Student: The target is an ImmA/IrrE family metallo-endopeptidase from Candidatus Saccharibacteria.

Target sequence: MSSLIKNLESKFPDMTFAEGPRAHWSPDTQTVYYDPKERHADWVLLHETSHAALNHHRYVRDIELLDIEREAWSYAVEQLAPQYSITIDPTFIETQLDTYRDWIHSKSTCPHCQSNGFERQKHNYCCPHCGSSWQTNIGIDVGIRRVISSR

Starting minibinder: NKLKEFFEKYIKKRKMSPGQQLFFFLEYLIRKIRKGEKIDEEEIKIFKELYKKLLKSLKEKGKLTEEEVKKFLKNIEKELENIDEYIENI

The predicted pose of the binder on its target:
Amino acid sequence: MSSLIKNLESKFPDMTFAEGPRAHWSPDTQTVYYDPKERHADWVLLHETSHAALNHHRYVRDIELLDIEREAWSYAVEQLAPQYSITIDPTFIETQLDTYRDWIHSKSTCPHCQSNGFERQKHNYCCPHCGSSWQTNIGIDVGIRRVISSR
Amino acid sequence: NKLKEFFEKYIKKRKMSPGQQLFFFLEYLIRKIRKGEKIDEEEIKIFKELYKKLLKSLKEKGKLTEEEVKKFLKNIEKELENIDEYIENI
């Protein structure tokens, strides 16, 4: 872990790396946070570094977050991991993407008919089958709360 | 069809619910549309199969009646006449 951090700092001299309780890229502080106690911490570090290298910071719809996460994994696998003799297991990547899929699936499940709904506007979902609309909360790490709109 | 083979293999190993399977495939279709690609006939067939599987599961759980399943299947057949518009209006 510490040798990988030094190598990444050398490759990306303008990036800031900091240890924290949860690995993530913070566009607000321009800091890659890593957790050396996390399972496959080196793979996750390369992933978060990839967000920074790609300058990820904003998305409009929740499904775009999946594209952002997929792009970061592709960059980590193709551009970073080979330089440090790291092989990231594709099954691990799909498992990580599944956390976002499950979160968005939960937000998009129609509270009326249980069919798959879609986000028409940021945090506003609708069901194309029964016409229901609902709002969701913002946080990915917080329980999902739906406020059903009249329709 | 390498994507379909990967999809089937992955679903079997992970035990996705019918709703999760449909969402996974919808995510793929949305990405395809956003790249400017068209949805082909095989992809429409897969969507119908996954949608039918979801509706059957919801009926078995008591969430939908047989009449509601028939109604939703009829509606989705109409929507899939222009699947690109259906996905874009999501």

All structures and binding outcomes here are computed, not measured.

The first round is Q20W+L26I. Binder Gln20 hydrogen-bonds to target Asp102 and rests against His105, while binder Leu26 grazes target Asn116. Where does the variant stand relative to the starting baseline?

Tutor: Behind it in predicted binding, with no reliable placement on the target. Tryptophan may sacrifice the hydrogen bond and crowd a polar site, but the two effects cannot be separated.

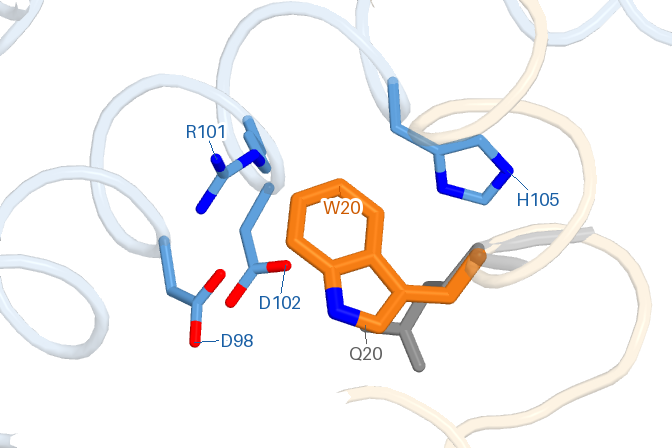
Q20W overlaid on the earlier pose, with the old side chain gray, the new one orange, and target residues including Asp102 and His105 blue. These views use one predicted model apiece and draw its polar contacts as dashes; the text follows the consensus of the predictions, so the two can differ.

Student: Binder Arg14 forms salt bridges with target Asp98 and Asp102. Does R14H improve binding?

Tutor: No, it is predicted to bind worse. Histidine is shorter and mostly neutral, so it probably cannot bridge the two carboxylates.

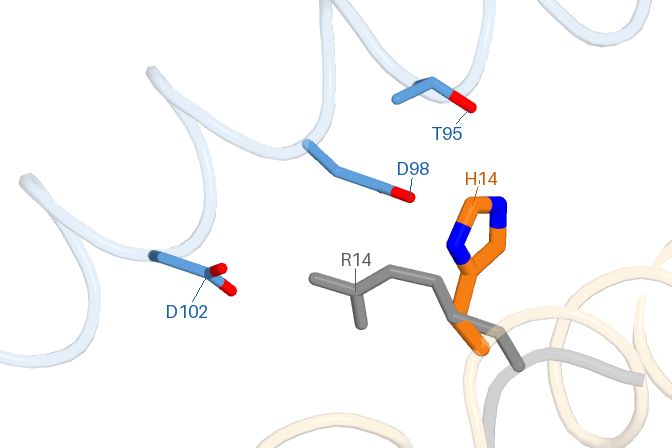
R14H overlaid on the earlier pose, near target Asp98 and Asp102.

Student: Binder Phe72 lies against target Cys113. Would F72V be a gain or a loss?

Tutor: A predicted loss. Valine remains hydrophobic but likely lacks the reach to cover this surface from helix 4.

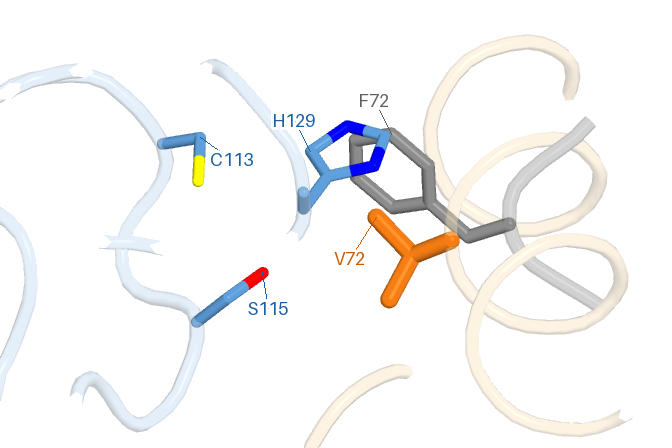
F72V with target Cys113, Ser115 and His129.

Student: Binder Tyr86 only brushes target Phe118 and His129. How does Y86I affect affinity?

Tutor: Modelled affinity decreases, so the starting design remains the baseline. Such faint contacts do not explain the drop.

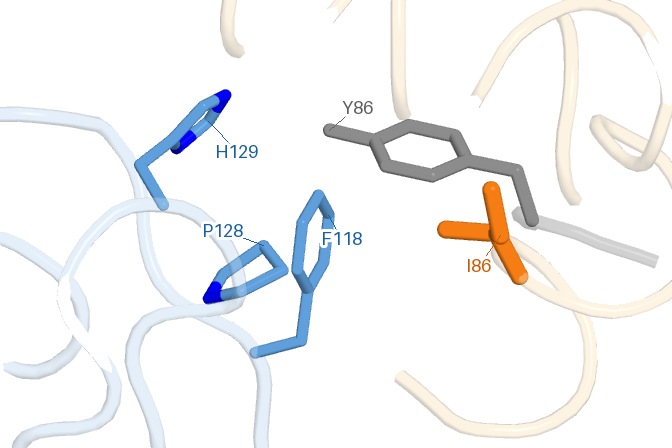
Y86I overlaid on the earlier pose, near target Phe118, Pro128 and His129.

Student: Binder Phe24, on helix 2, leans on target Arg101. Is F24Y good or bad for binding?

Tutor: Good, by prediction, and it joins the baseline. The ring keeps its contact and also meets target Asp98, while the hydroxyl hydrogen-bonds to Asp102 and the Asp98 backbone. Tyrosine seems to suit this acidic patch by adding polar bonds without giving up packing. Elsewhere, binder Lys9 gains a salt bridge to target Glu94, and binder Tyr10 a hydrogen bond to target Arg101.

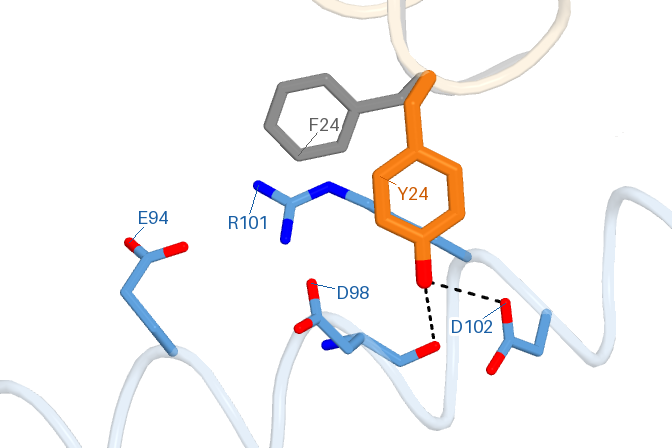
F24Y with target Asp98, Arg101 and Asp102.

Student: Binder Tyr51, on helix 3, sits against target His129 and hydrogen-bonds to it. Does Y51T retain less affinity than the baseline?

Tutor: No, it is predicted to hold more, and it is kept. Thr51 has no lasting target contact. Binder Leu54 now meets target Ser115, but binder Tyr10, Tyr86 and Ile90 lose interactions. A smaller residue may let the helix settle differently, though the contacts give no clear explanation.

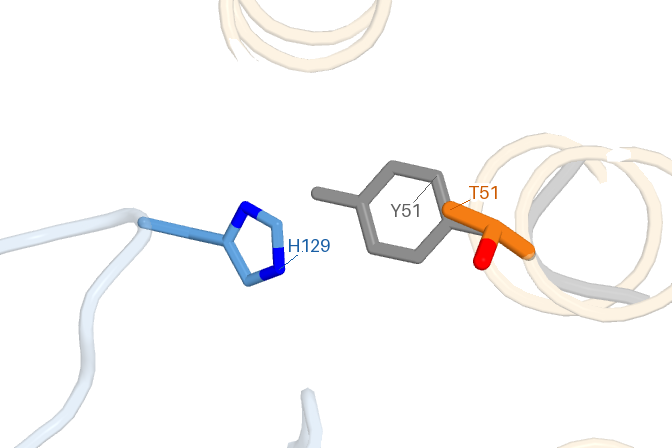
Y51T with target His129.

Student: Next is G19Q+E27W. The backbone of binder Gly19 hydrogen-bonds to target His105 and Asn116. Binder Glu27 forms salt bridges with target Arg70 and Arg101 and touches Ile63 and Leu66. Where does this variant stand?

Tutor: Far behind the baseline in the prediction, with no dependable bound arrangement. Tryptophan removes the charge facing the arginines, and glutamine may crowd a close backbone approach. Either could be responsible.

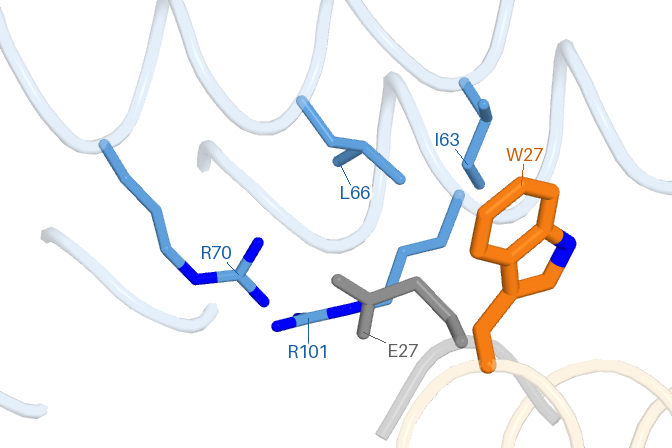
E27W overlaid on the earlier pose, near target Leu66, Arg70 and Arg101.

Student: Binder Leu58 contacts target Gln114 and Ser115, and binder Phe72 now rests on target His129. Does L58M+F72Y improve binding?

Tutor: No, predicted binding is much worse. Flexible methionine may pack less neatly, or the new hydroxyl may be buried without a partner. Neither substitution is tried alone.

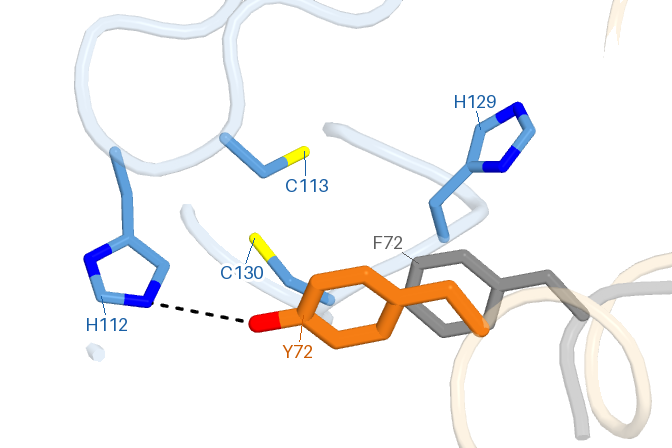
F72Y with target Cys113, His129 and Cys130.

Student: Binder Glu27 pairs with the two target arginines, and binder Asn89 skims target Phe118. Is E27Q+N89W a gain or a loss?

Tutor: A large predicted loss. Glutamine has nearly glutamate's shape but no charge, so the missing salt bridges are a plausible cause, although the bulky tryptophan could contribute.

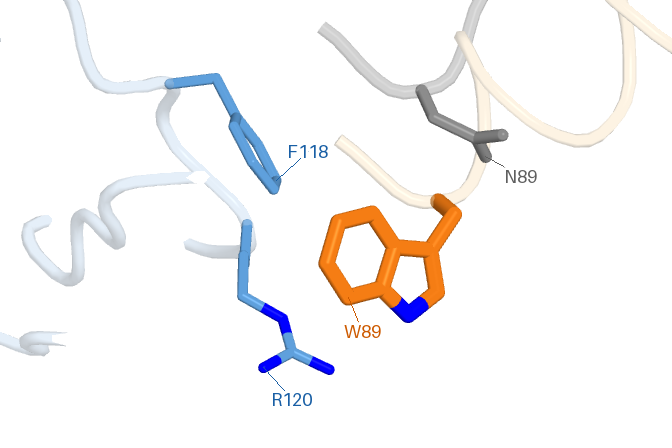
N89W with target Phe118 and Arg120.

Student: Binder Leu55, on helix 3, makes no consistent contact with the target. What does L55F do to affinity?

Tutor: Computed affinity increases, making this the new baseline. Phe55 reaches target His129, although binder Leu54 loses touch with target Ser115. The larger, flat side chain probably fills a gap beside the histidine ring that leucine leaves open.

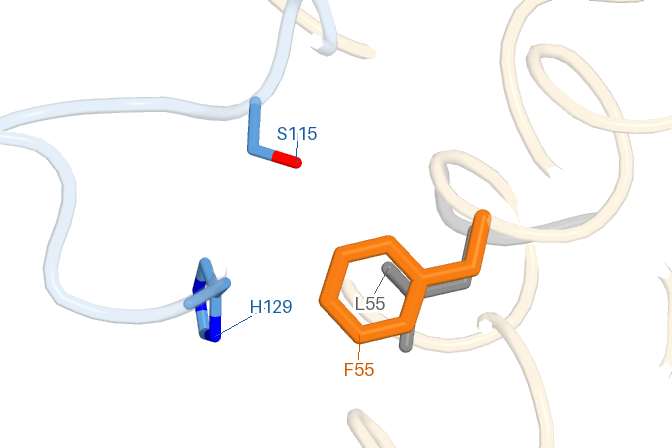
L55F with target Ser115 and His129.

Student: Binder Glu27 still lies on target Leu66 and bridges Arg70 and Arg101. Good or bad for binding: E27K?

Tutor: Very bad, according to the prediction. Lysine would put a positive charge beside two arginines, likely turning attraction into repulsion.

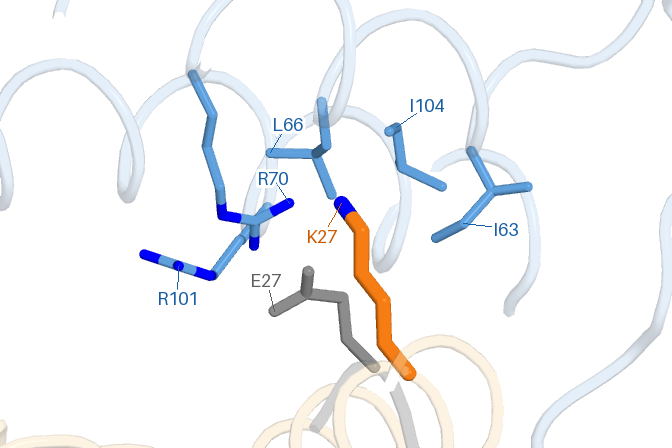
E27K overlaid on the earlier pose, near target Leu66, Arg70 and Arg101.

Student: Binder Gly19 bonds through its backbone to target His105 and Asn116, while binder Thr51 has no steady partner. Does G19S+T51H retain less affinity than the baseline?

Tutor: No, it is expected to hold more, and both substitutions carry forward. Ser19 hydrogen-bonds to target His105 and keeps the backbone bond to Asn116, while binder His51 just grazes target His129. Binder Leu54 regains target Ser115, and binder Ile76 leaves target His129. Serine may be small enough to fit while offering a hydroxyl, but the credit belongs to the pair.

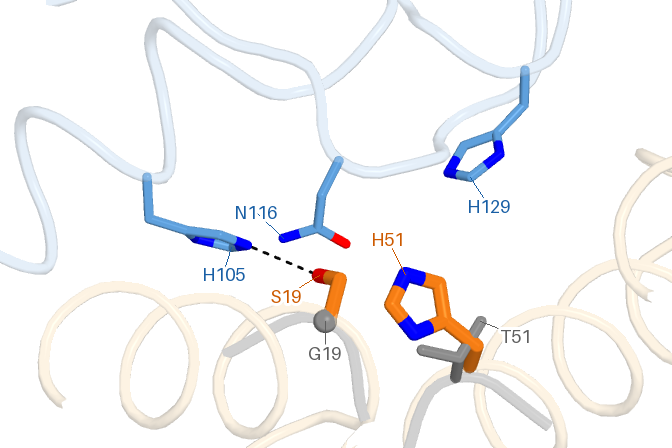
G19S+T51H with target His105, Asn116 and His129.

Student: With binder Glu27 still paired to target Arg70 and Arg101, where does E27R stand?

Tutor: Far behind the baseline in modelled binding. As with lysine, like charges probably repel. Every replacement tried here removes the negative charge, which suggests that the carboxylate is what matters.

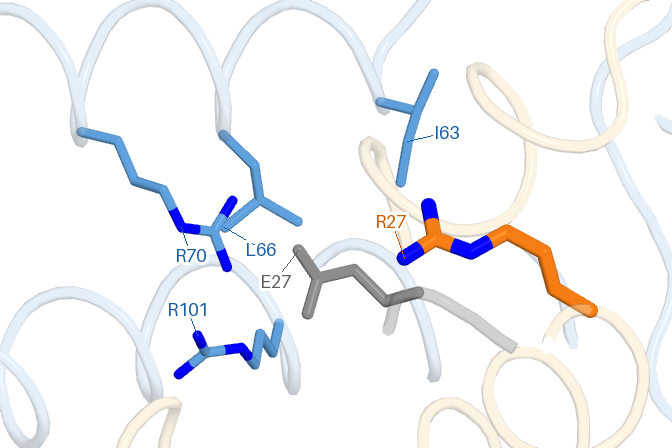
E27R overlaid on the earlier pose, near target Leu66, Arg70 and Arg101.

Student: Binder Leu64, in a loop, lightly touches target Cys113. Does L64F improve binding?

Tutor: No, predicted binding stays about the same, and the baseline stands. Binder Phe64 and Lys63 settle against target Cys113, and binder Phe23 meets target Ile63, but binder Phe72 loses target Cys130. These changes may cancel out.

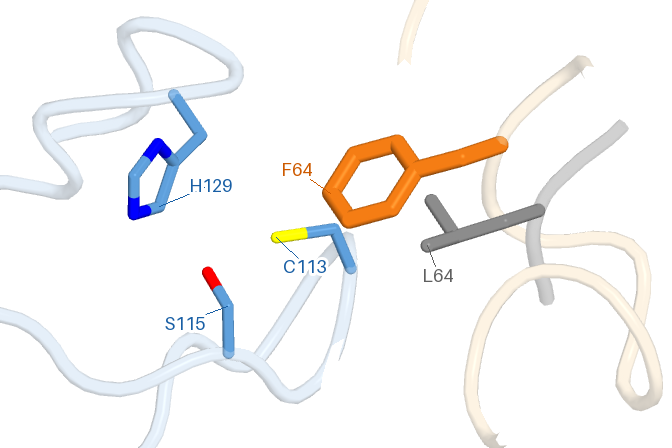
L64F with target Cys113, Ser115 and His129.

Student: Binder Phe23 nestles among target Arg101, Ile104 and His105. Would F23A be a gain or a loss?

Tutor: A large predicted loss, leaving no well-defined complex. A methyl group cannot replace the ring and presumably leaves a hollow in the middle of the interface.

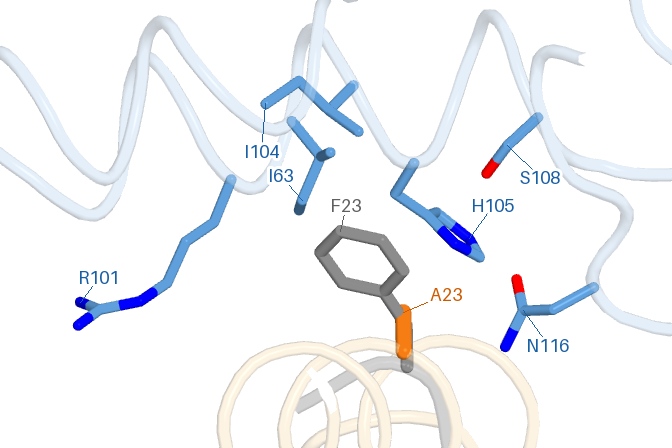
F23A with target Arg101, Ile104 and His105.

Student: Binder Tyr10, on helix 1, now only skims target Asp98. What is the effect of Y10M on affinity?

Tutor: Nothing discernible in the prediction, so it is not kept. Met10 has no stable target contact. Binder Phe23 gains target Ile63, while binder Tyr24 loses its contacts with target Asp98 and Asp102. Position 10 appears peripheral in this design.

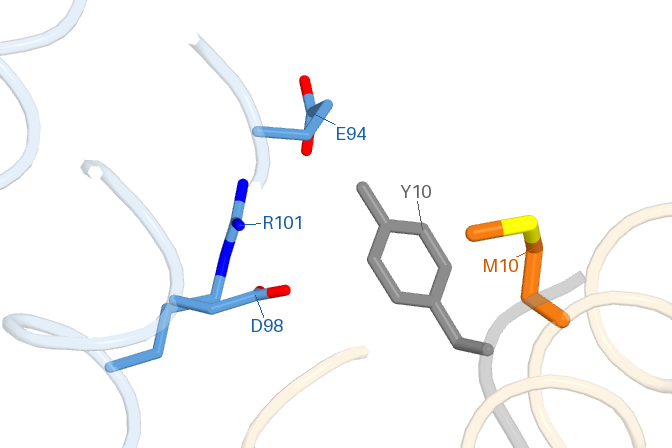
Y10M with target Glu94, Asp98 and Arg101.

Student: Which design is best overall?

Tutor: The one carrying G19S+F24Y+Y51H+L55F, which is predicted to bind far better than the start, with a confidently modelled interface.

Its sequence: NKLKEFFEKYIKKRKMSPSQQLFYFLEYLIRKIRKGEKIDEEEIKIFKELHKKLFKSLKEKGKLTEEEVKKFLKNIEKELENIDEYIENI

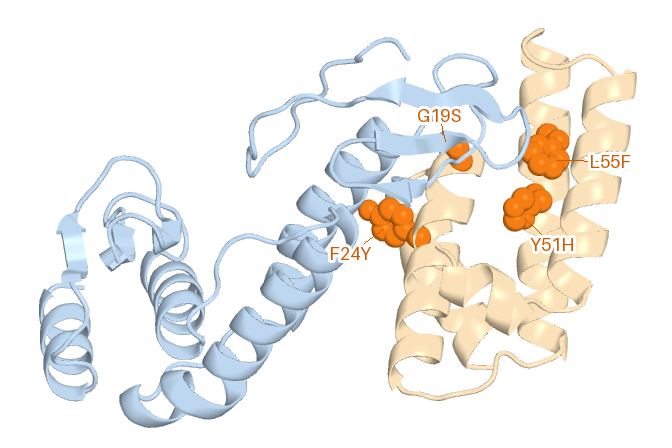
The final complex, with the target pale blue, the binder pale orange and side chains that differ from the start as orange spheres.

Student: What does this target want from a binder?

Tutor: The predictions favor an interface centered on binder helix 2. They favor a negative charge at position 27 for target Arg70 and Arg101, a large hydrophobic ring at 23 against target Arg101, Ile104 and His105, and tyrosine at 24 with arginine at 14 for target Asp98 and Asp102. Small serine at 19 and glutamine at 20 appear to suit target His105, though that evidence comes from paired substitutions.

At a second patch, they favor phenylalanines at binder positions 55 and 72 around target His129, with binder Leu58 retained against target Gln114 and Ser115. Binder positions 10, 51 and 64 tolerate the changes tried.

They argue against reversing the charge of binder Glu27, shrinking Phe23 or Phe72, and replacing Arg14 with histidine or Tyr86 with isoleucine. With less certainty, they also discourage neutral residues at 27 and added bulk beyond serine at 19 or glutamine at 20.